Client: What surface of the target does the binder cover?

Consultant: A mostly helical face of an HTH cro/C1-type domain-containing protein from Rhodobacterales, possibly one domain of the full protein. It has a hydrophobic patch bordered by charged side chains. All structures and outcomes here are model predictions, untested by experiment.

Client: The target sequence is: MSKKPHEETRLAKYIERRVLELKARKSQLQIAGEAGFPNANMVTMIKNGSSKLALDRVPSMARSLECDQAYLMGLA

The starting nanobody, numbered sequentially rather than by an antibody scheme, is: QVQLVESGGGLVQAGGSLRLSCAASRRLSDIDAMAWFRQAPGKEREFVAKIDMSDGSTTYGDSVKGRFTISRDNAEYLVYLQMDSLKPEDTAVYYCAAIQLDYGYGYYGGKTYWGQGTQVTVSS

Computed backbone of the complex, before any changes:
Amino acid sequence: MSKKPHEETRLAKYIERRVLELKARKSQLQIAGEAGFPNANMVTMIKNGSSKLALDRVPSMARSLECDQAYLMGLA
Amino acid sequence: QVQLVESGGGLVQAGGSLRLSCAASRRLSDIDAMAWFRQAPGKEREFVAKIDMSDGSTTYGDSVKGRFTISRDNAEYLVYLQMDSLKPEDTAVYYCAAIQLDYGYGYYGGKTYWGQGTQVTVSS
């Protein structure tokens, strides 16, 4: 195993929480677009644990979620 | 109220080596990962290296892999970045970050501490 048992769950929960916190002013579609994902469902897949967040996407994802880049890197 | 202090930056010739250090200004009670980032003039901050403080595993950005090594002192959260085979494109301000993940204690996520940065300049 390359990760602790709870790390992917923590990432998924964090992203889900940030999406909800932004909901009044930024949709999940906007978040995916700003992060540079070609598939709008990538945010959903990361939220539910179906996909990992690639390290090269962490900076753009942190910008789109308006959160700390280092913290998100720690979760990834 | 907690600061990270980077040291070891400076001017070095291409092909040379430099070692950066990062220390907390006060002992941190729970640090899960330490990382280095860098920002060159006119560019966005980019990931350089991370070390997981629980098991020592390391991760590197593609542009530095094979040339840079992140490591730690076993004492108290001193973290180093050994930079070998330096190139002019490595010129940047290097930032240290300490990452404290949330272990389930409530409504605040974890916490990140950032240093002020140290300048590395690689001359051609």
């Amino acid at each position: 195993m390359s990760k602790k048992p709870h790390e992917e769950t923590r990432l998924a929960k964090y992203i889900e929480r940030r999406v909800l916190e932004l909901k009044a002013r930024k949709s999940q579609l906007q978040i995916a677009g700003e992060a540079g994902f070609p598939n709008a469902n990538m945010v959903t897949m990361i939220k539910n644990g179906s996909s990992k967040l690639a390290l090269d996407r962490v900076p753009s994802m942190a910008r789109s979620l308006e959160c700390d880049q280092a913290y998100l890197m720690g979760l990834a | 109220q907690v600061q990270l202090v980077e040291s070891g930056g400076g001017l070095v010739q291409a092909g040379g080596s430099l070692r950066l250090s990062c220390a907390a200004s006060r002992r941190l009670s729970d640090i899960d990962a330490m990382a280095w980032f860098r920002q060159a003039p006119g560019k966005e901050r980019e990931f350089v290296a991370k070390i997981d403080m629980s098991d020592g595993s390391t991760t590197y950005g593609d542009s530095v892999k094979g040339r840079f090594t992140i490591s730690r002192d076993n004492a108290e959260y001193l973290v180093y970045l050994q930079m070998d085979s330096l190139k002019p494109e490595d010129t940047a301000v290097y930032y240290c970050a300490a990452i404290q993940l949330d272990y389930g204690y409530g409504y605040y996520g974890g916490k990140t501490y950032w240093g002020q940065g140290t300048q590395v300049t690689v001359s051609s």

How do they meet?

Consultant: The binder's CDR3 lies against target Arg10, Tyr71, Gly74 and Leu75, while binder Phe47 and Lys50 meet target Met73. From the framework, Glu44 pairs with target Arg63 and Trp114 hydrogen-bonds to target Asp68. Each mutant is compared with the template, the best design so far.

Client: What is the verdict on Tyr108Phe in the binder's CDR3?

Consultant: Beneficial, by prediction. The tyrosine only grazes target Arg17, whereas phenylalanine nestles against Arg10, Lys13, Tyr14 and Arg17. Without its hydroxyl, the ring probably sits more easily among the hydrocarbon parts of those side chains. This mutant becomes the template.

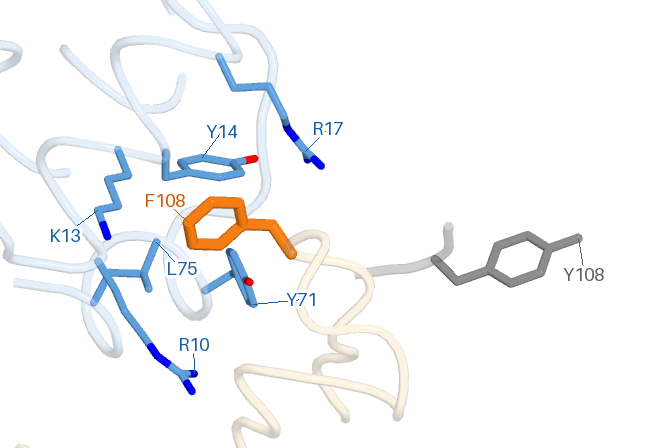
Tyr108Phe near target Arg10, Lys13, Tyr14 and Arg17, with the old binder overlaid on the new pose: old side chain gray, new orange, target residues blue. Here and below, any dashes link polar atoms that lie close in one sampled model; some don't hold up in repeat predictions, and the text doesn't count them.

Client: Does Tyr107Val, next door, make the association less stable?

Consultant: No, it is predicted to become more stable. The tyrosine hardly reaches target Arg17, but with valine the backbone hydrogen-bonds to it. Binder Phe108 also gains a backbone hydrogen bond to target Tyr71, so the smaller residue may help the loop settle. The change is kept.

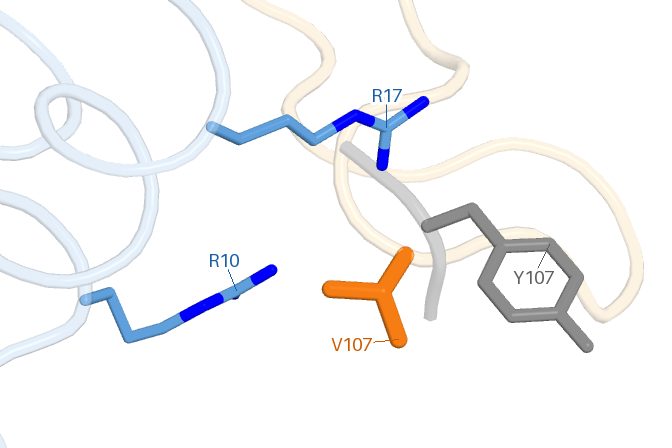
Tyr107Val with target Arg10 and Arg17.

Client: True or false: Ile99Val in CDR3 changes binding very little.

Consultant: False; predicted binding improves. Isoleucine touches target Ala70, Tyr71 and Gly74, and valine only Tyr71. Binder Ala33 and Ala35 now reach target Met73, and Phe37 trades Ala70 for Pro59, although Phe47 leaves Met73 and Leu101 loses a backbone hydrogen bond to Tyr71. The shorter branch may let the surfaces seat differently. Val99 joins the template.

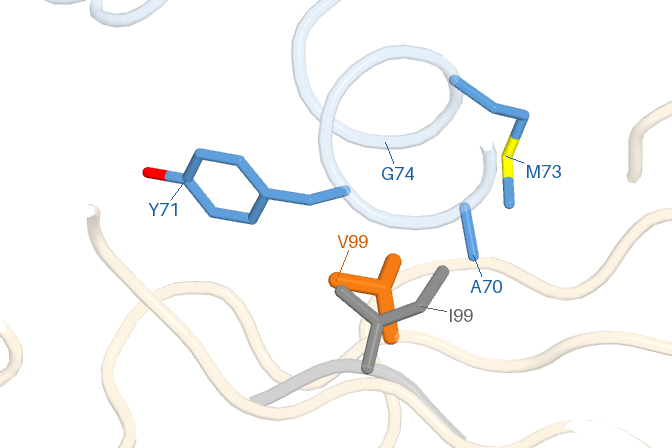
Ile99Val with target Ala70, Tyr71, Met73 and Gly74.

Client: Any binding benefit from Asp30Asn in CDR1?

Consultant: No predicted benefit, and no harm. Neither residue keeps in contact with the target, though binder Phe108 picks up target Lys13. The template stands.

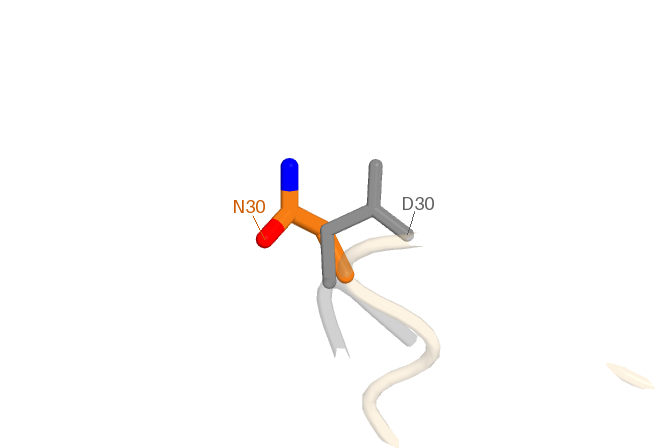
Asp30Asn, with no target residue near enough to draw.

Client: And the verdict on Gly104Asp in CDR3?

Consultant: Neutral in the model, so glycine stays. Neither residue engages the target. Binder Asp102 loses its salt bridge to target Arg10, while Tyr103 gains contact with Arg10 and Phe108 with Lys13, perhaps balancing the loss.

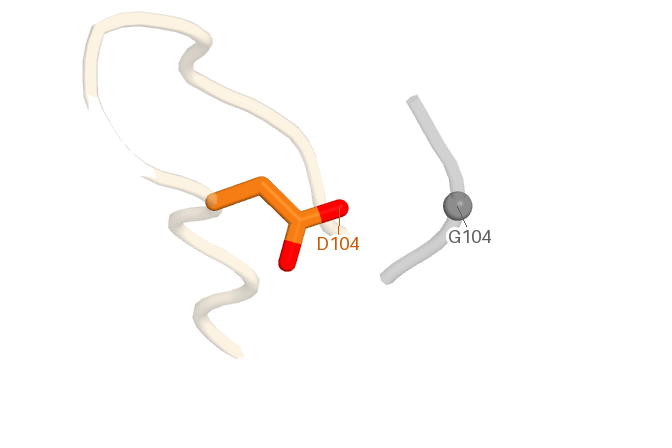
Gly104Asp, old binder overlaid on the new pose, with no target residue in range.

Client: Do Val99Ile, Val107Tyr and Phe108Gly together destabilize the association?

Consultant: Yes, it is predicted to be far less stable, and the mutant is set aside. The pose shifts. Ile99 regains target Ala70 and Gly74, and Tyr107 rests on Lys13 and Arg17, but Gly108 merely brushes Tyr14, where the ring had packed. Losing that ring plausibly hurts, but two earlier gains are also reversed, so no single change takes the blame.

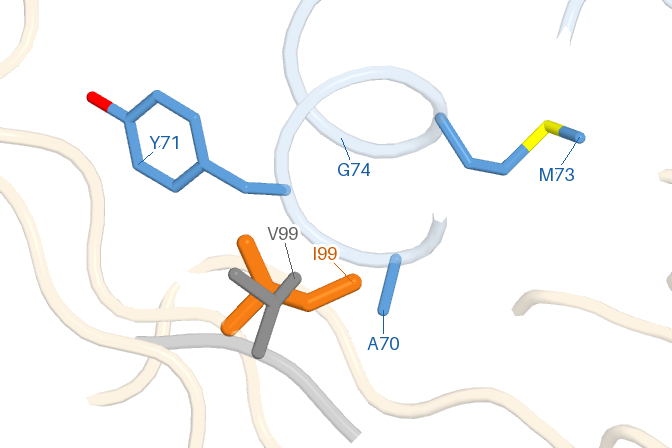
Val99Ile with target Ala70, Tyr71, Met73 and Gly74.

Client: True or false: Ala35Gly in CDR1, with Gly109Ser and Gly110Asn in CDR3, makes little difference.

Consultant: False; computed binding improves. Asn110 packs against target Tyr71, which glycine only skimmed, while Ser109 loses glycine's faint contact with it. Position 35 largely withdraws from target Met73, as does binder Ala33, and Phe47 returns to Met73 from Asp56. Better coverage of Tyr71 and Met73 may explain the gain, but the changes cannot be credited separately. All three enter the template.

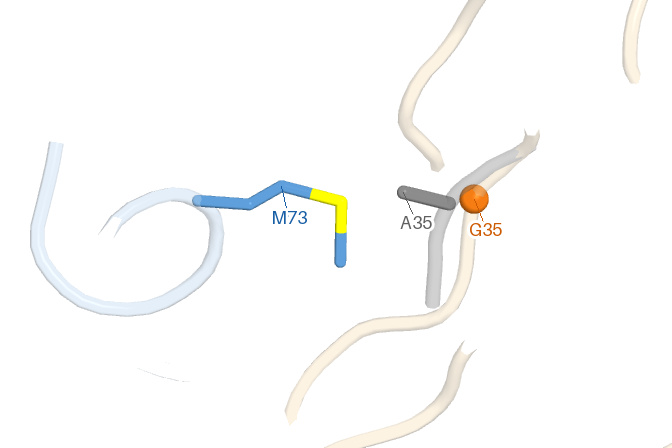
Ala35Gly with target Met73.

Client: Any benefit from combining Gly35Asn, Lys50Asp and Leu101Pro?

Consultant: None. They are a severe predicted liability, leaving no reliable binding pose. In the template, Gly35 lies at the edge of target Met73, and Leu101 covers Tyr71, Gly74 and Leu75. Lys50, in CDR2, lies along Leu55 and Met73 and hydrogen-bonds to the backbone of Met73 and Ala76. Crowding, charge reversal or a kinked loop could each be responsible.

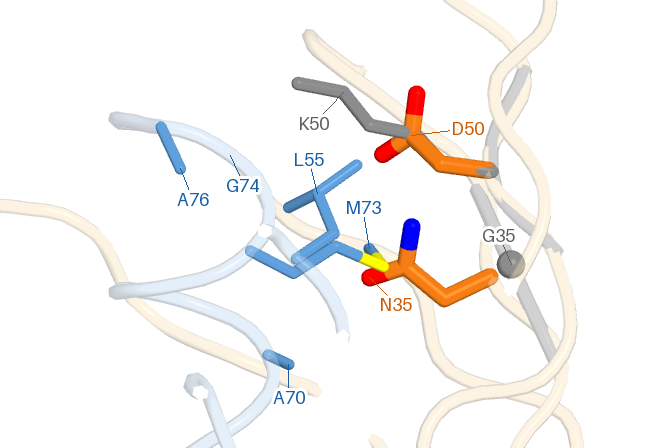
Lys50Asp and Gly35Asn overlaid on the earlier pose, near target Leu55, Met73 and Ala76.

Client: What is the verdict on Asp102Tyr in CDR3?

Consultant: Detrimental, the model says. Aspartate forms a salt bridge with target Arg10, while tyrosine finds no lasting contact. Binder Phe108 also loses its backbone hydrogen bond to Tyr71, suggesting that the charge pair helps position the loop. Asp102 stays.

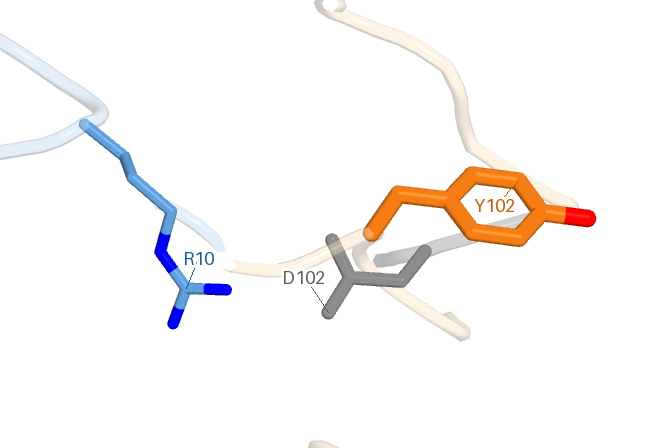
Asp102Tyr with target Arg10.

Client: Does Thr112Ile, also in CDR3, make the association less stable?

Consultant: Yes, far less stable by prediction, with no dependable pose. The template's threonine hydrogen-bonds to target Asp68 and fits against Asp68, Ala70 and Tyr71. Isoleucine is similarly branched but larger and lacks the hydroxyl, so it probably crowds the site and deprives the carboxylate of a partner.

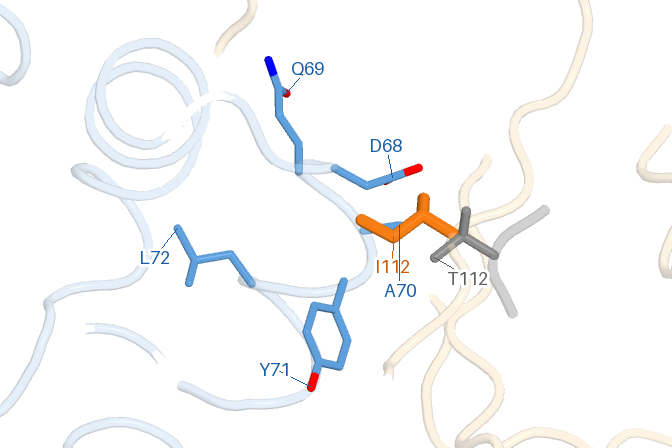
Thr112Ile overlaid on the earlier pose, near target Asp68, Ala70 and Tyr71.

Client: True or false: Lys50Leu alone changes binding very little.

Consultant: False; predicted binding deteriorates sharply, and no convincing pose emerges. Leucine might mimic lysine's packing against target Leu55 and Met73, but its side chain cannot hydrogen-bond to the backbone of Met73 and Ala76. Hydrophobicity alone seems insufficient.

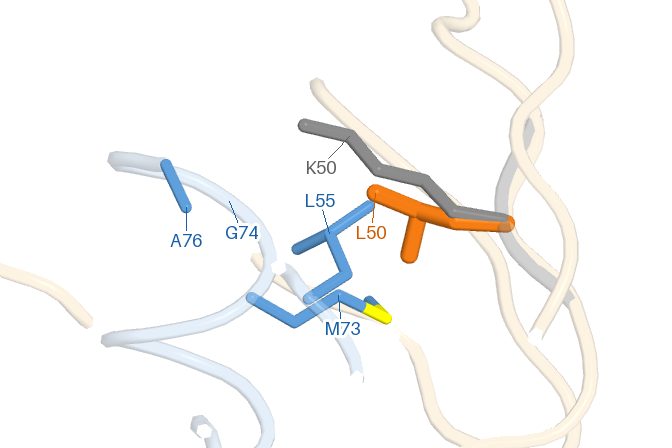
Lys50Leu overlaid on the earlier pose, near target Leu55, Met73 and Ala76.

Client: Any benefit from Asp102Lys, Phe108Thr and Asn110Ile together?

Consultant: None; the model makes them a large liability. Lys102 replaces the salt bridge to target Arg10 with a glancing approach between like charges. Thr108 keeps none of the ring's contacts. Ile110 adds target Leu75 to its Tyr71 contact, but binder Val99 and Leu101 both lose Tyr71. The damage may well be shared, and the template is unchanged.

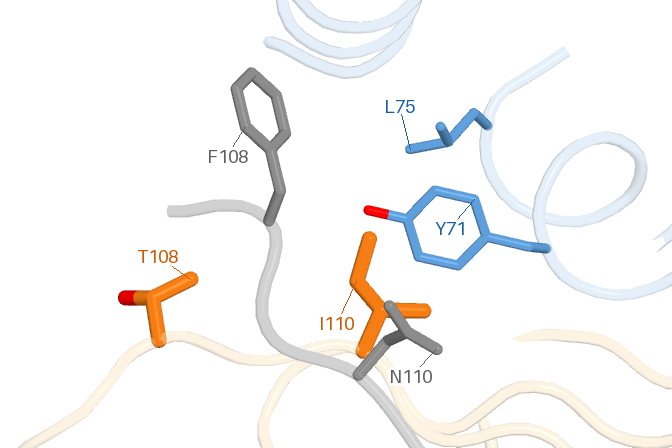
Phe108Thr and Asn110Ile, old binder overlaid on the new pose, with target Tyr71 and Leu75.

Client: Your verdict on Asp55Ser in the binder's CDR2?

Consultant: Predicted to be neutral. Neither side chain holds a contact with the target, so the charge seems dispensable. The change is not adopted.

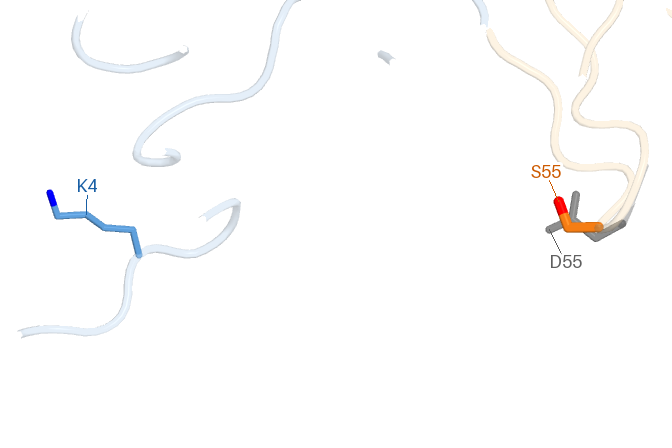
Asp55Ser with target Lys4.

Client: Does Leu101Asp in CDR3 make the association less stable?

Consultant: Yes, modelled stability falls. Aspartate gives up leucine's packing against target Tyr71, Gly74 and Leu75 for a salt bridge to Arg10. Meanwhile binder Asp102 loses its own bridge, and Phe108 loses both Arg10 and its hydrogen bond to Tyr71. The new charge apparently just displaces an existing partner, at the cost of hydrophobic contact. Leucine stays.

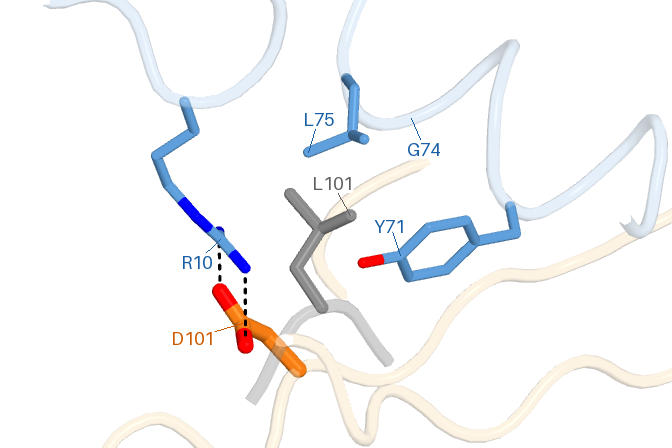
Leu101Asp with target Arg10, Tyr71, Gly74 and Leu75.

Client: True or false: Lys50Trp has little effect on binding.

Consultant: False; computed binding is far worse, without a trustworthy pose. Tryptophan has a hydrogen-bond donor, but its rigid, uncharged ring probably cannot follow lysine past target Leu55 to the backbone of Met73 and Ala76.

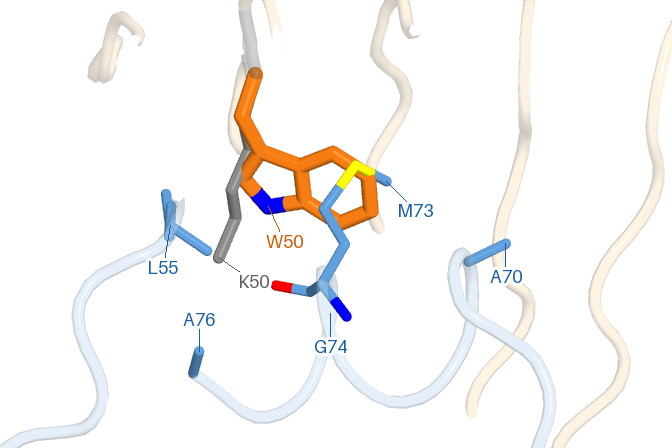
Lys50Trp overlaid on the earlier pose, near target Leu55, Met73 and Ala76.

Client: Any benefit from Val107Ser?

Consultant: Neither benefit nor harm is predicted. In this template valine no longer has a steady target contact, and serine just brushes Arg17. That suggests the earlier gain came more from removing tyrosine than from valine itself. Val107 remains.

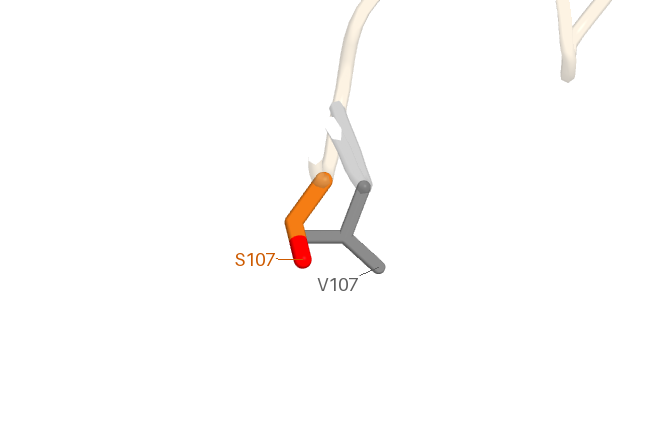
Val107Ser, with no target residue close enough to show.

Client: What is the verdict on Lys50Val, Asp55Tyr and Phe108Leu together?

Consultant: Highly detrimental by prediction, with no credible pose. Valine cannot make lysine's bonds to target Met73 and Ala76, and leucine replaces the ring lying among Arg10, Lys13, Tyr14 and Arg17. Binder Asp55 has no steady contact to lose. Given the other mutants, losing Lys50 could suffice, so this says little about the accompanying changes.

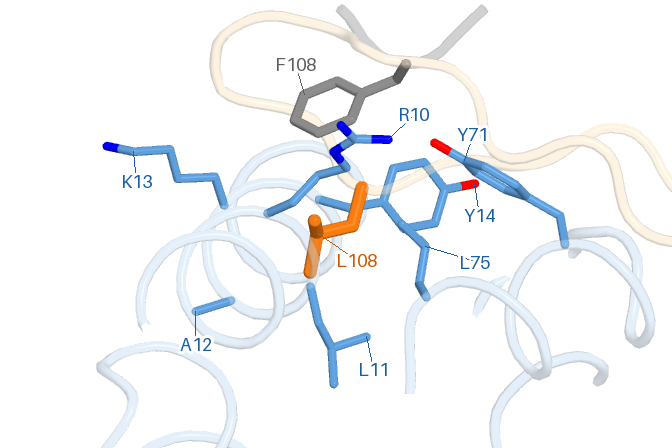
Phe108Leu overlaid on the earlier pose, near target Arg10, Lys13, Tyr14 and Tyr71.

Client: Does Lys50Pro make the association less stable?

Consultant: Yes, much less stable in the model, which settles on no clear pose. Proline lacks both the reach to target Leu55 and the amine that bonds to Met73 and Ala76. It may also distort the binder's strand. Lysine stays.

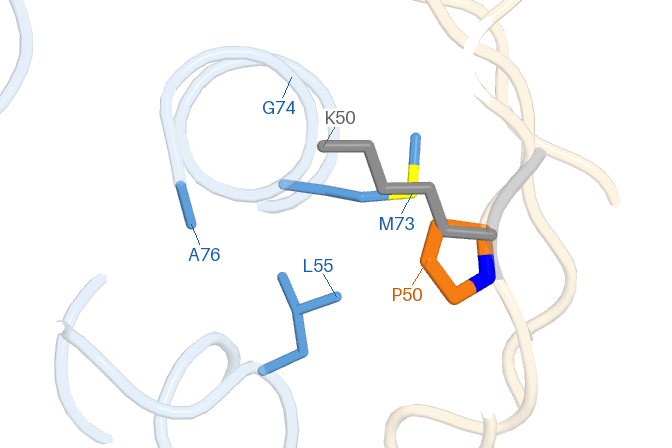
Lys50Pro overlaid on the earlier pose, near target Leu55, Met73 and Ala76.

Client: Which design comes out best overall?

Consultant: The template carrying Ala35Gly, Ile99Val, Tyr107Val, Tyr108Phe, Gly109Ser and Gly110Asn. It is predicted to bind far better than the start, with a confidently modelled interface. Its sequence is: QVQLVESGGGLVQAGGSLRLSCAASRRLSDIDAMGWFRQAPGKEREFVAKIDMSDGSTTYGDSVKGRFTISRDNAEYLVYLQMDSLKPEDTAVYYCAAVQLDYGYGVFSNKTYWGQGTQVTVSS

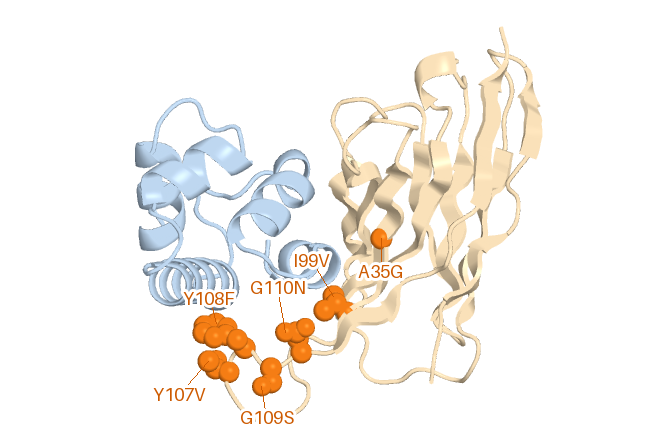
The whole final complex, target pale blue and binder pale orange, with side chains that differ from the start as orange spheres.

Client: So what does this target want from a binder?

Consultant: The predictions favor hydrophobic cover for target Tyr71 and Met73, surrounded by precise polar partners. On the binder, they favor lysine at 50, bonding to the backbone of target Met73 and Ala76, and threonine at 112, whose hydroxyl meets Asp68. They also favor phenylalanine at 108 against the helix spanning Arg10 to Arg17, leucine at 101 over Tyr71 and Leu75, and aspartate at 102 facing Arg10.

Compact residues suit binder positions 99 and 107, while Gly35, Ser109 and Asn110 are supported only as a set. Framework Phe37, Glu44, Phe47 and Trp114 complete the modelled interface, though none is varied here. Positions 30, 55 and 104 tolerate the single changes tried.

The predictions argue against replacing Lys50, putting a larger nonpolar residue at 112, or swapping Asp102 for an aromatic. They also disfavor trading Leu101's packing for a charge that competes for target Arg10.